Student: The binder covers a surface of strands and loops, with a bit of helix, on a DUF2147 domain-containing protein. What suits that surface?

The target sequence is: MSQPAVPQGVWLMDGRVAVQIFECEGLMCGRVVWLRVPRDPQGQFNLDKKNPVPALRRRKLCGLTILWGLRPTGSNHWVDGWFYNPDDGKSYSVKADLQSDDVIVARIYAGVPIFGRTKTLARVAHETSDGWC

The starting minibinder, 77 residues long, is: GRVEEAFRRYYARFLREVERKRPAIARLARSGRPEDRARADRYEEFIALYAVAFRRNPANSERVYRNFRAFFARLPA

In silico complex, binder last:
């Protein structure tokens, strides 16, 4: 049986970041392709400053993989993935449900689901606004 | 403790598996085809991502390892 299709495309999360979802070796991955605020107040590109690996801290947030490893478990369900949050430098568990052609609901949590968050990702078209990587 | 021992065991397995896969990644990197070179770059990126995941999730080392193995399963050594 073939694997379910990954919902490829560009998806906006929280109005702050757009993630390009792509198939990565049979799993679902996502990389940053747009940031509402690409620069800090000093005009510098936002970097991955909180990364626990010092050598990685100078990388721009643009182009960074922040979702990876989500395994299909049904037509519209992906589980056991990881979400990297540059705001705190931590990796979280993630699972995702494709609710419609234009809506993904992701549950992001550490260890205990009760402290998790639900994020809605909305499919977007590529725009000419500032912030595109 | 028990968490540190599990971390050491699974992180060691991760490193061995990475070394086992490096020749295949190198072959992709040396390919004349742009799509193969892009695959090689992706595998290197994800090795770094999994290394970070291990360090930040020592209590979940087996789960991190299994996810890593699933990701790399489609790359023959």
């Amino acid at each position: 049986m073939s694997q379910p299709a990954v919902p490829q495309g560009v998806w906006l999360m929280d109005g702050r970041v757009a993630v390009q979802i792509f198939e990565c070796e049979g799993l679902m991955c996502g990389r940053v392709v747009w940031l509402r605020v690409p620069r800090d107040p000093q005009g510098q590109f936002n970097l991955d400053k909180k990364n626990p690996v010092p050598a990685l801290r100078r990388r721009k947030l643009c182009g960074l993989t922040i979702l990876w490893g989500l395994r299909p478990t049904g037509s519209n369900h992906w589980v056991d993935g990881w979400f990297y949050n540059p705001d705190d430098g931590k990796s979280y568990s993630v699972k995702a449900d494709l609710q419609s052609d234009d809506v993904i609901v992701a549950r992001i949590y550490a260890g205990v689901p009760i402290f998790g968050r639900t994020k809605t990702l909305a499919r977007v078209a590529h725009e000419t606004s500032d912030g595109w990587c | 403790g028990r968490v540190e021992e599990a971390f050491r065991r699974y992180y060691a397995r991760f490193l061995r598996e990475v070394e086992r896969k490096r020749p295949a990644i190198a072959r992709l990197a040396r390919s004349g085809r742009p799509e193969d070179r892009a695959r090689a770059d992706r595998y290197e990126e994800f090795i770094a991502l999994y290394a970070v995941a291990f360090r930040r999730n020592p209590a979940n080392s087996e789960r991190v390892y299994r996810n890593f193995r699933a990701f790399f399963a489609r790359l023959p050594a």

Tutor: We can compare each trial with the reference, the best design so far. All structures and binding effects here are computed, not measured.

Student: The first trial gives the binder lysine in place of Tyr43 and tryptophan in place of Val64. What happens?

Tutor: Predicted affinity is lower. Neither this variant nor the start has a reliable placement on the target, so contacts cannot explain it.

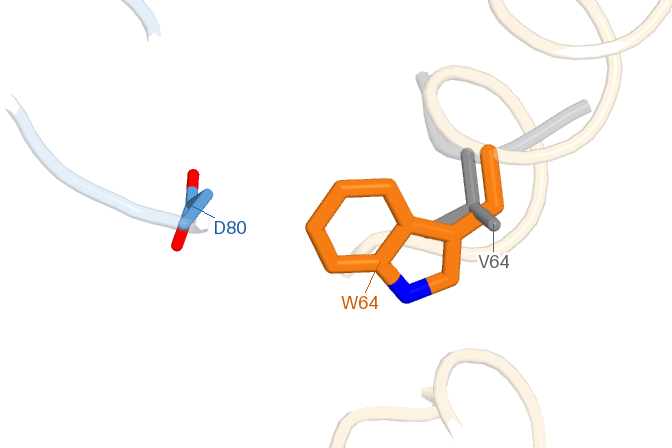
Tryptophan in place of Val64 near target Asp80, with the old binder laid onto the new pose (old side chain gray, new orange, target blue). These views use one predicted model apiece and draw its polar contacts as dashes; the discussion ignores those that don't recur across predictions.

Student: What about lysine in place of Arg42, glutamate in place of Arg56, histidine in place of Arg63 and tyrosine in place of Asn67?

Tutor: That is predicted to bind worse. Its placement is also uncertain, and the start remains the reference.

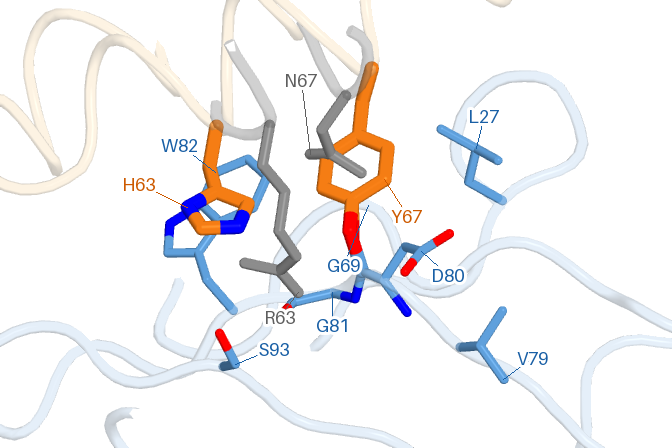
Tyrosine in place of Asn67 and histidine in place of Arg63, with target Gly69, Asp80 and Trp82.

Student: And histidine in place of Phe46, with glutamine in place of Asn60?

Tutor: Predicted affinity is far higher, and this becomes the reference. The binder now has a credible pose: its His46 lies against target Trp68, while its Gln60 grazes target Trp82, Ser93 and Gly111. A smaller, polar ring may fit better beside that tryptophan, but either swap could be responsible.

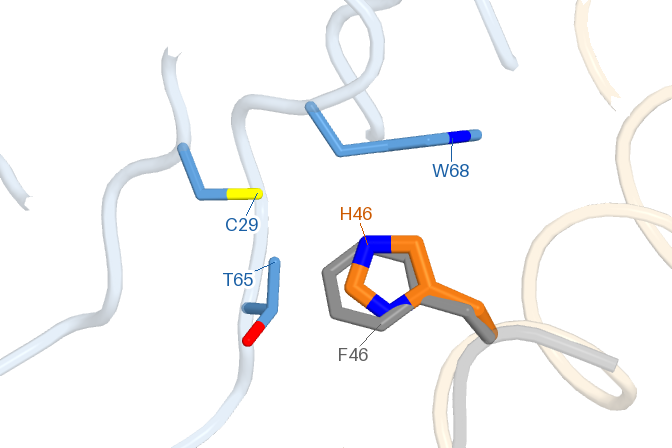
Histidine in place of Phe46, with target Cys29, Thr65 and Trp68.

Student: Next come asparagine in place of Tyr43, tryptophan in place of Leu49, glutamine in place of Arg63 and tyrosine in place of Phe71.

Tutor: Together they are predicted to weaken binding greatly, leaving no dependable pose. In the reference, binder Tyr43 hydrogen-bonds to target Glu25, and binder Arg63 to target Asp80, Gly81 and Ser93. Shorter replacements may not reach. Binder Leu49 rests against target Thr65 and Trp68, where tryptophan may be too bulky.

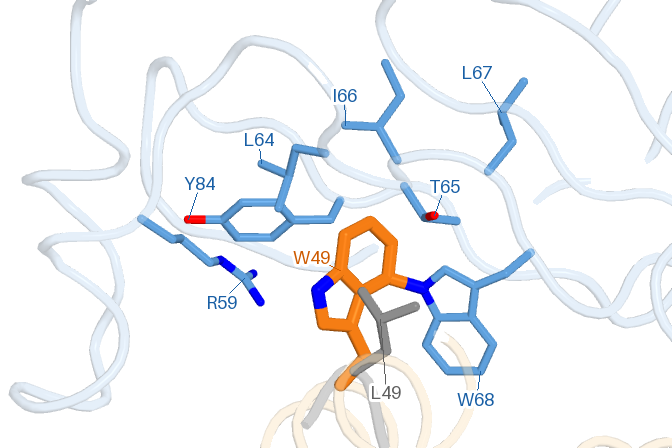
Tryptophan in place of Leu49, with target Thr65 and Trp68.

Student: How about glutamate in place of Tyr50, leucine in place of Arg56, serine in place of Gln60 and lysine in place of Arg74?

Tutor: This variant is predicted to bind far worse and cannot be placed reliably. Binder Tyr50 normally meets target Trp68, and a carboxylate probably substitutes poorly for its ring. Leucine's side chain also cannot reproduce the hydrogen bond from binder Arg56 to the target's Gly89 backbone.

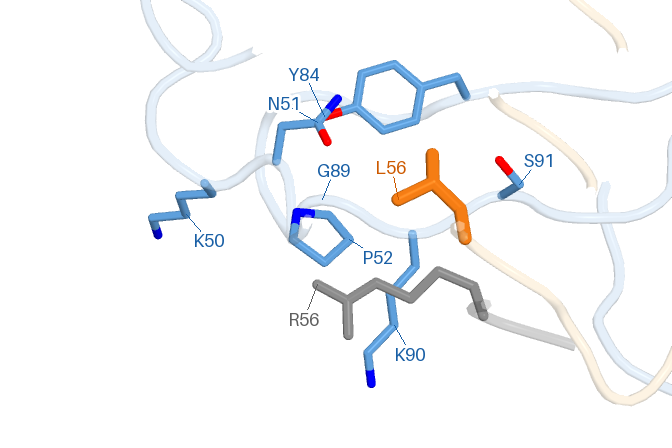
Leucine in place of Arg56, with target Pro52, Gly89 and Lys90.

Student: Suppose we have serine in place of Glu45, phenylalanine in place of His46, arginine in place of Tyr50 and alanine in place of Ser61.

Tutor: Predicted affinity is much lower, with the pose in doubt. Binder Glu45 hydrogen-bonds to target Thr65 in the reference, and binder His46 and Tyr50 both touch target Trp68. Changing all three may unseat the binder's second helix.

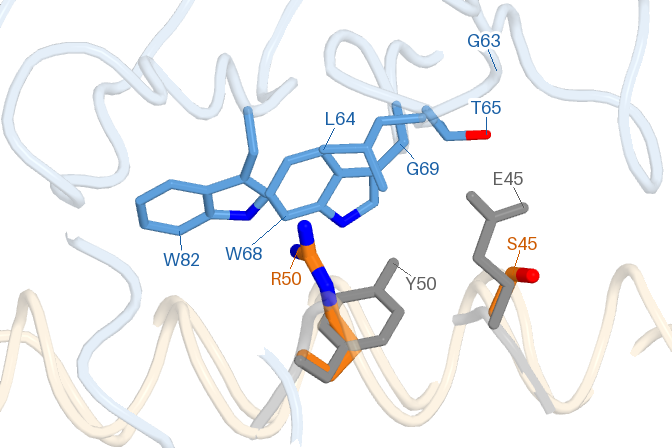
Serine in place of Glu45 and arginine in place of Tyr50, laid onto the earlier design's pose, with target Thr65 and Trp68.

Student: What do glutamine in place of Glu45 and leucine in place of Phe71 do?

Tutor: They are predicted to strengthen binding, and both carry forward. Binder Gln45 still hydrogen-bonds to target Thr65, though no longer to its backbone. Binder Leu71 touches target Leu27, where phenylalanine also reached Cys24 and Glu25. Those losses don't explain a gain, but a new hydrogen bond from binder Tyr50 to target Trp68 may contribute.

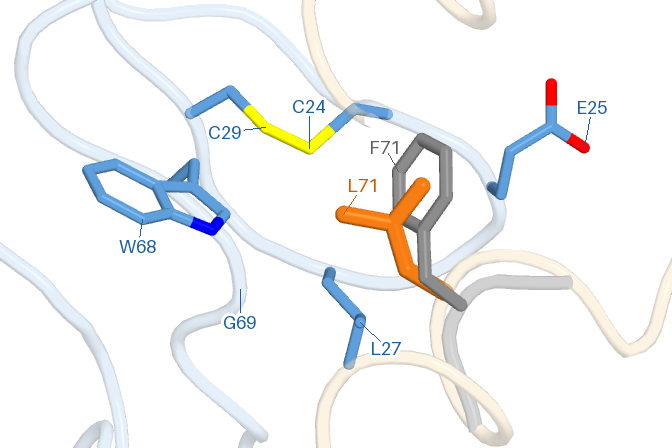
Leucine in place of Phe71, with target Cys24, Glu25 and Leu27.

Student: Then leucine in place of Tyr11 and glutamine in place of Arg56?

Tutor: The pair is predicted to be harmful. Binder position 56 gains hydrogen bonds to target Ser91 but leaves Pro52. Elsewhere, binder Val52, Asn57 and Asn67 lose contacts with target Tyr84, Ser91 and Trp82, respectively. Binder position 11 has no lasting target contact, so any effect there is probably through the fold.

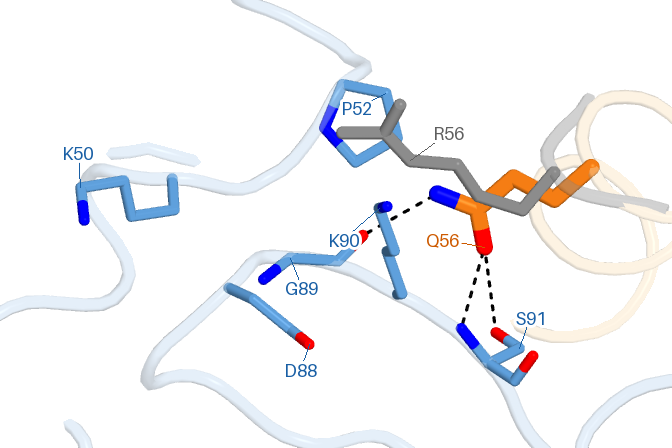
Glutamine in place of Arg56, with target Pro52, Gly89 and Ser91.

Student: And lysine in place of Tyr43, with tryptophan in place of His46?

Tutor: That is predicted to bind much worse, with no trustworthy pose. Lysine might seem a match for target Glu25, but it removes the ring and hydroxyl that engage that residue. Tryptophan may also crowd the spot where histidine meets target Trp68.

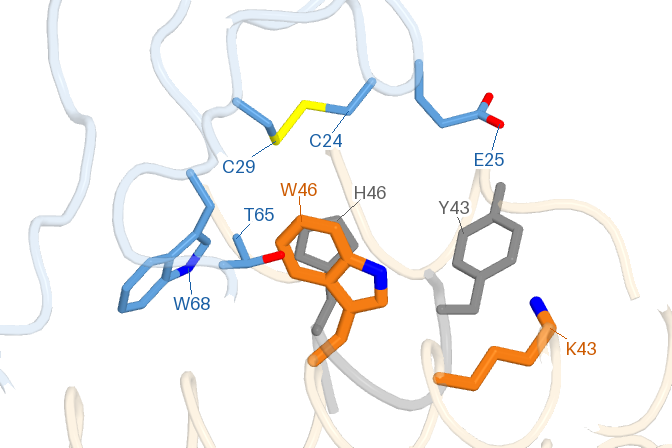
Tryptophan in place of His46 and lysine in place of Tyr43, with target Glu25 and Trp68.

Student: What about glutamine in place of Asn57 and methionine in place of Val64?

Tutor: Predicted affinity is far lower, and the placement becomes uncertain. Both original residues lean on target Trp82, and the asparagine hydrogen-bonds to the target's Ser91 backbone. The swaps keep similar chemistry but add length, which suggests limited room.

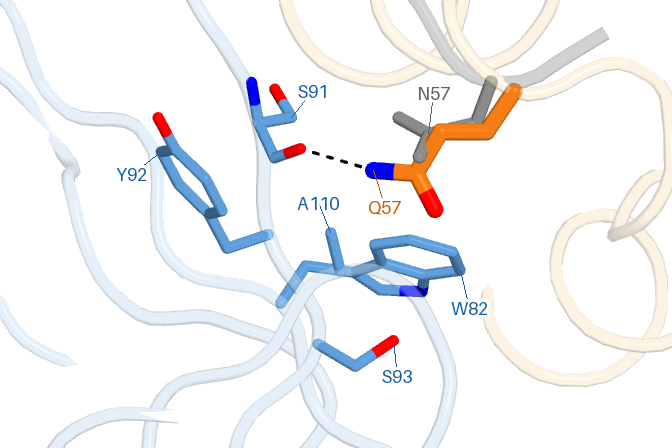
Glutamine in place of Asn57, with target Trp82 and Ser91.

Student: Now take glutamate in place of Gln45, isoleucine in place of Val52, glutamine in place of Arg56 and tyrosine in place of Leu71.

Tutor: This combination is predicted to bind better and becomes the reference. Binder Glu45 regains the backbone hydrogen bond to target Thr65. Binder Ile52 keeps target Pro52 and trades Tyr84 for Val53, a fitting nonpolar partner. Binder Tyr71 extends beyond target Leu27 to Cys24 and Glu25. Binder Gln56 again leaves target Pro52 and bonds to Ser91, but it also appeared in a losing pair, so the credit belongs to the set.

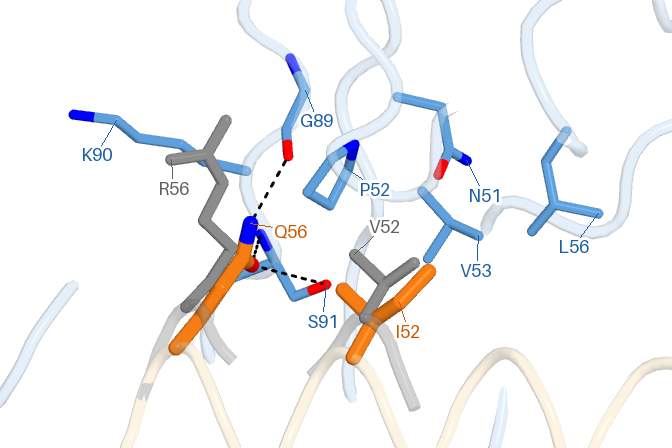
Glutamine in place of Arg56 and isoleucine in place of Val52, with target Pro52, Val53 and Ser91.

Student: What follows from tryptophan in place of both Tyr50 and Gln60, serine in place of Arg63 and asparagine in place of Arg74?

Tutor: They are predicted to be very harmful, and no clear pose emerges. In the reference, binder Arg63 and Arg74 form salt bridges with target Asp80 and Glu23, respectively. Short neutral residues cannot, and the tryptophans may add crowding.

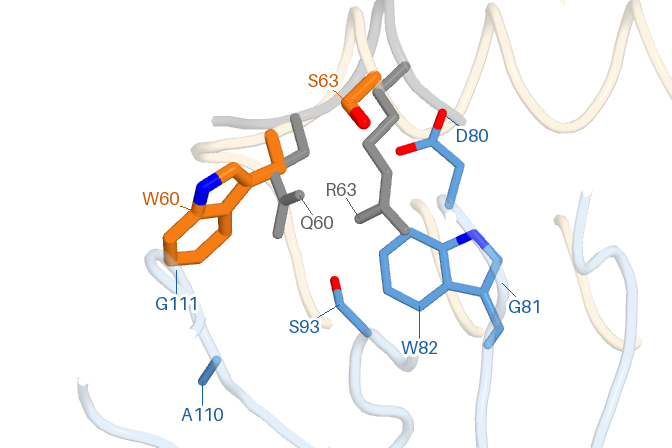
Serine in place of Arg63 and tryptophan in place of Gln60, with target Asp80, Trp82 and Ser93.

Student: And leucine in place of Asn57, with methionine in place of Gln60?

Tutor: Predicted affinity is lower. Leucine keeps the contact with target Trp82 and adds Ser91, while methionine presses against target Trp82 and Gly111, where glutamine only skimmed the surface. But binder Arg63 loses its hydrogen bonds to the target's Asp80 and Gly81 backbone, which may outweigh the added packing.

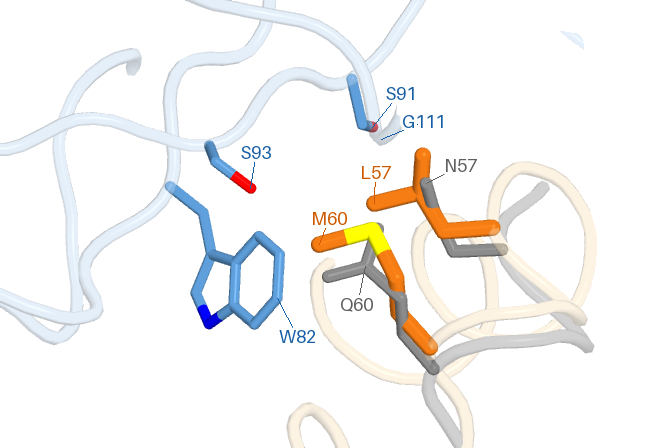
Leucine in place of Asn57 and methionine in place of Gln60, with target Trp82, Ser91 and Gly111.

Student: Consider glutamate in place of Tyr50, valine in place of Ile52, methionine in place of Ala70 and proline in place of Arg74.

Tutor: These swaps are predicted to weaken binding sharply. Without a reliable pose, the cause is an inference: the binder gives up both a ring against target Trp68 and the charge that pairs with target Glu23.

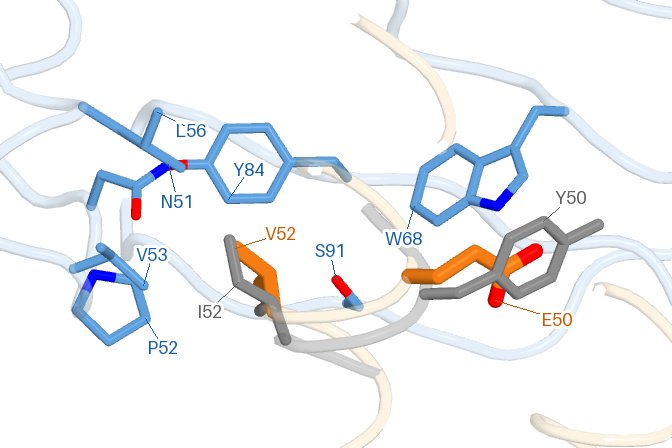
Valine in place of Ile52 and glutamate in place of Tyr50, with target Pro52, Val53 and Trp68.

Student: How do isoleucine in place of Tyr43 and lysine in place of Arg63 fare?

Tutor: The variant is predicted to bind worse. Isoleucine loses tyrosine's hold on target Glu25. Lysine still touches target Asp80 and bonds to Ser93, but lacks arginine's salt bridge, backbone bonds and contact with target Trp82. Arginine's broad, branched tip may offer more than charge alone.

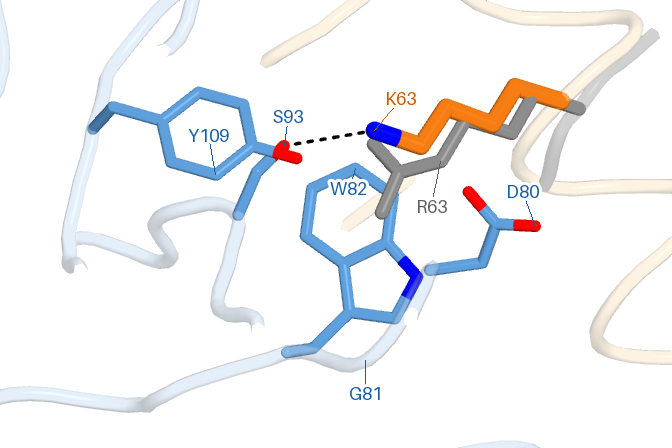
Lysine in place of Arg63, with target Asp80, Gly81, Trp82 and Ser93.

Student: What about asparagine in place of both Tyr43 and Tyr50?

Tutor: Predicted affinity is much lower. Binder Asn43 has no stable contact, and Asn50 only brushes target Trp68. The salt bridge from binder Arg74 to target Glu23 goes too. Asparagine seems too short to stand in for these rings.

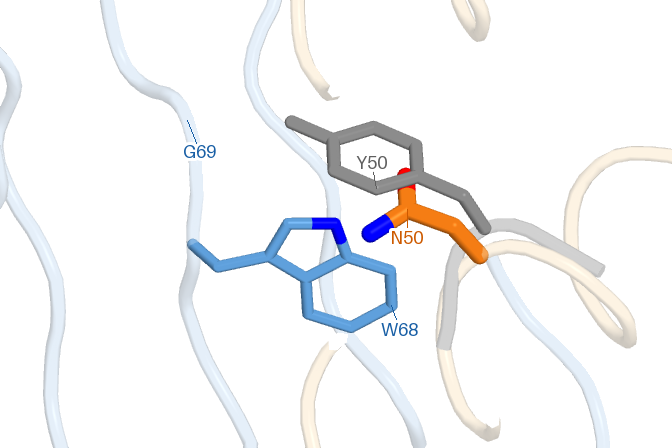
Asparagine in place of Tyr50, with target Trp68 and Gly69.

Student: And asparagine in place of Ala53, with phenylalanine in place of Tyr71?

Tutor: That is predicted to be harmful. Binder position 53 goes from grazing target Trp68 to resting on Trp82, while phenylalanine keeps the same partners as tyrosine. The contacts give no clear reason.

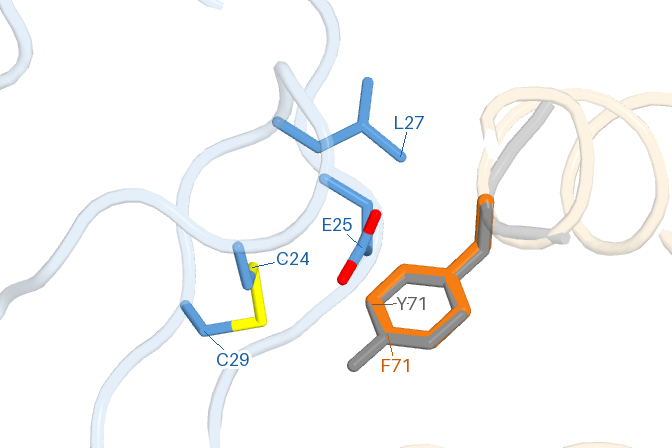
Phenylalanine in place of Tyr71, with target Cys24, Glu25 and Leu27.

Student: Then aspartate in place of Glu45, alanine in place of Ile52, and phenylalanine in place of both His46 and Tyr71?

Tutor: The set is predicted to weaken binding. Binder Asp45, shorter than glutamate, loses target Thr65. Binder Phe46 meets target Phe22 and Cys29 instead of Trp68, and binder Ala52 meets target Leu56 instead of Pro52 and Val53. The second helix may be sitting less favorably.

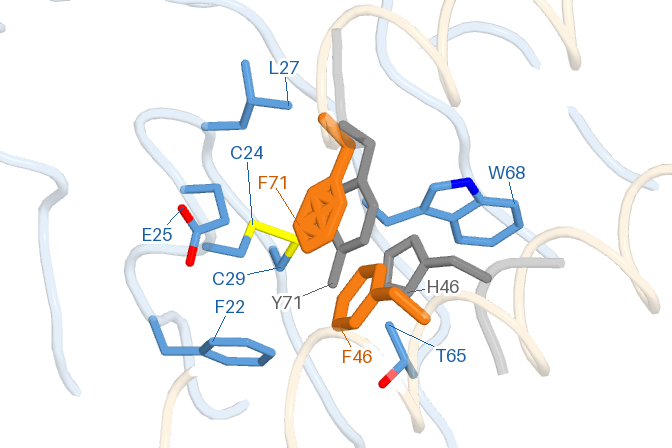
Phenylalanine in place of Tyr71 and His46, with target Phe22, Leu27, Cys29 and Trp68.

Student: What of aspartate in place of Ala26, glutamine in place of Ile52, isoleucine in place of Val64 and phenylalanine in place of Tyr71?

Tutor: Predicted affinity is lower. Binder Gln52 leaves target Val53 for Tyr84 and a hydrogen bond to the Gly89 backbone, while binder Arg63 loses its bond to target Gly81. Binder positions 64 and 71 keep their partners, and 26 has none. The new bond may not repay the losses.

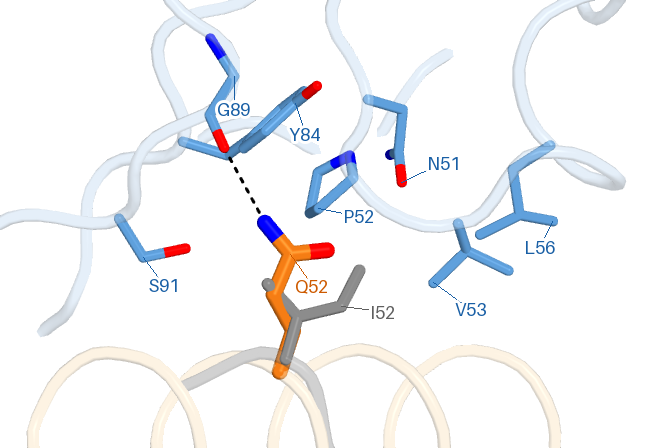
Glutamine in place of Ile52, with target Pro52, Val53, Tyr84 and Gly89.

Student: Which design is best overall?

Tutor: The one from the eleventh trial, predicted to bind far better than the start. It differs by His46, Ile52, Gln56, Gln60 and Tyr71, and reads: GRVEEAFRRYYARFLREVERKRPAIARLARSGRPEDRARADRYEEHIALYAIAFRQNPAQSERVYRNFRAYFARLPA

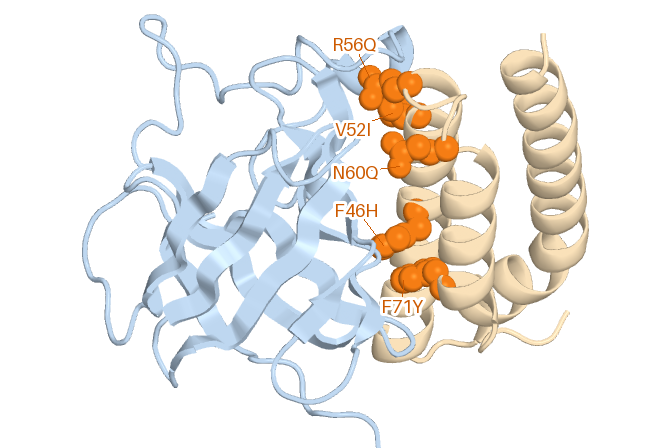
The final complex, target pale blue and binder pale orange, with side chains that differ from the start as orange spheres.

Student: So what does this target want from a binder?

Tutor: Every trial combines swaps, so individual preferences are inferred. On the binder's second helix, the predictions favor His46, Leu49 and Tyr50 around target Trp68, a glutamate at 45 long enough to reach target Thr65, and Tyr43 bonding to target Glu25. Nonpolar Ile52 suits target Pro52 and Val53, and polar Gln56, in this combination, suits target Gly89 and Ser91.

Further along the binder, they favor compact Asn57 and Val64 against target Trp82, arginines at 63 and 74 for target Asp80 and Glu23, and Tyr71 over target Cys24, Glu25 and Leu27. They disfavor variants that give up the tyrosines at 43 and 50, replace Arg63, or add bulk at binder positions 46, 49, 57 or 64.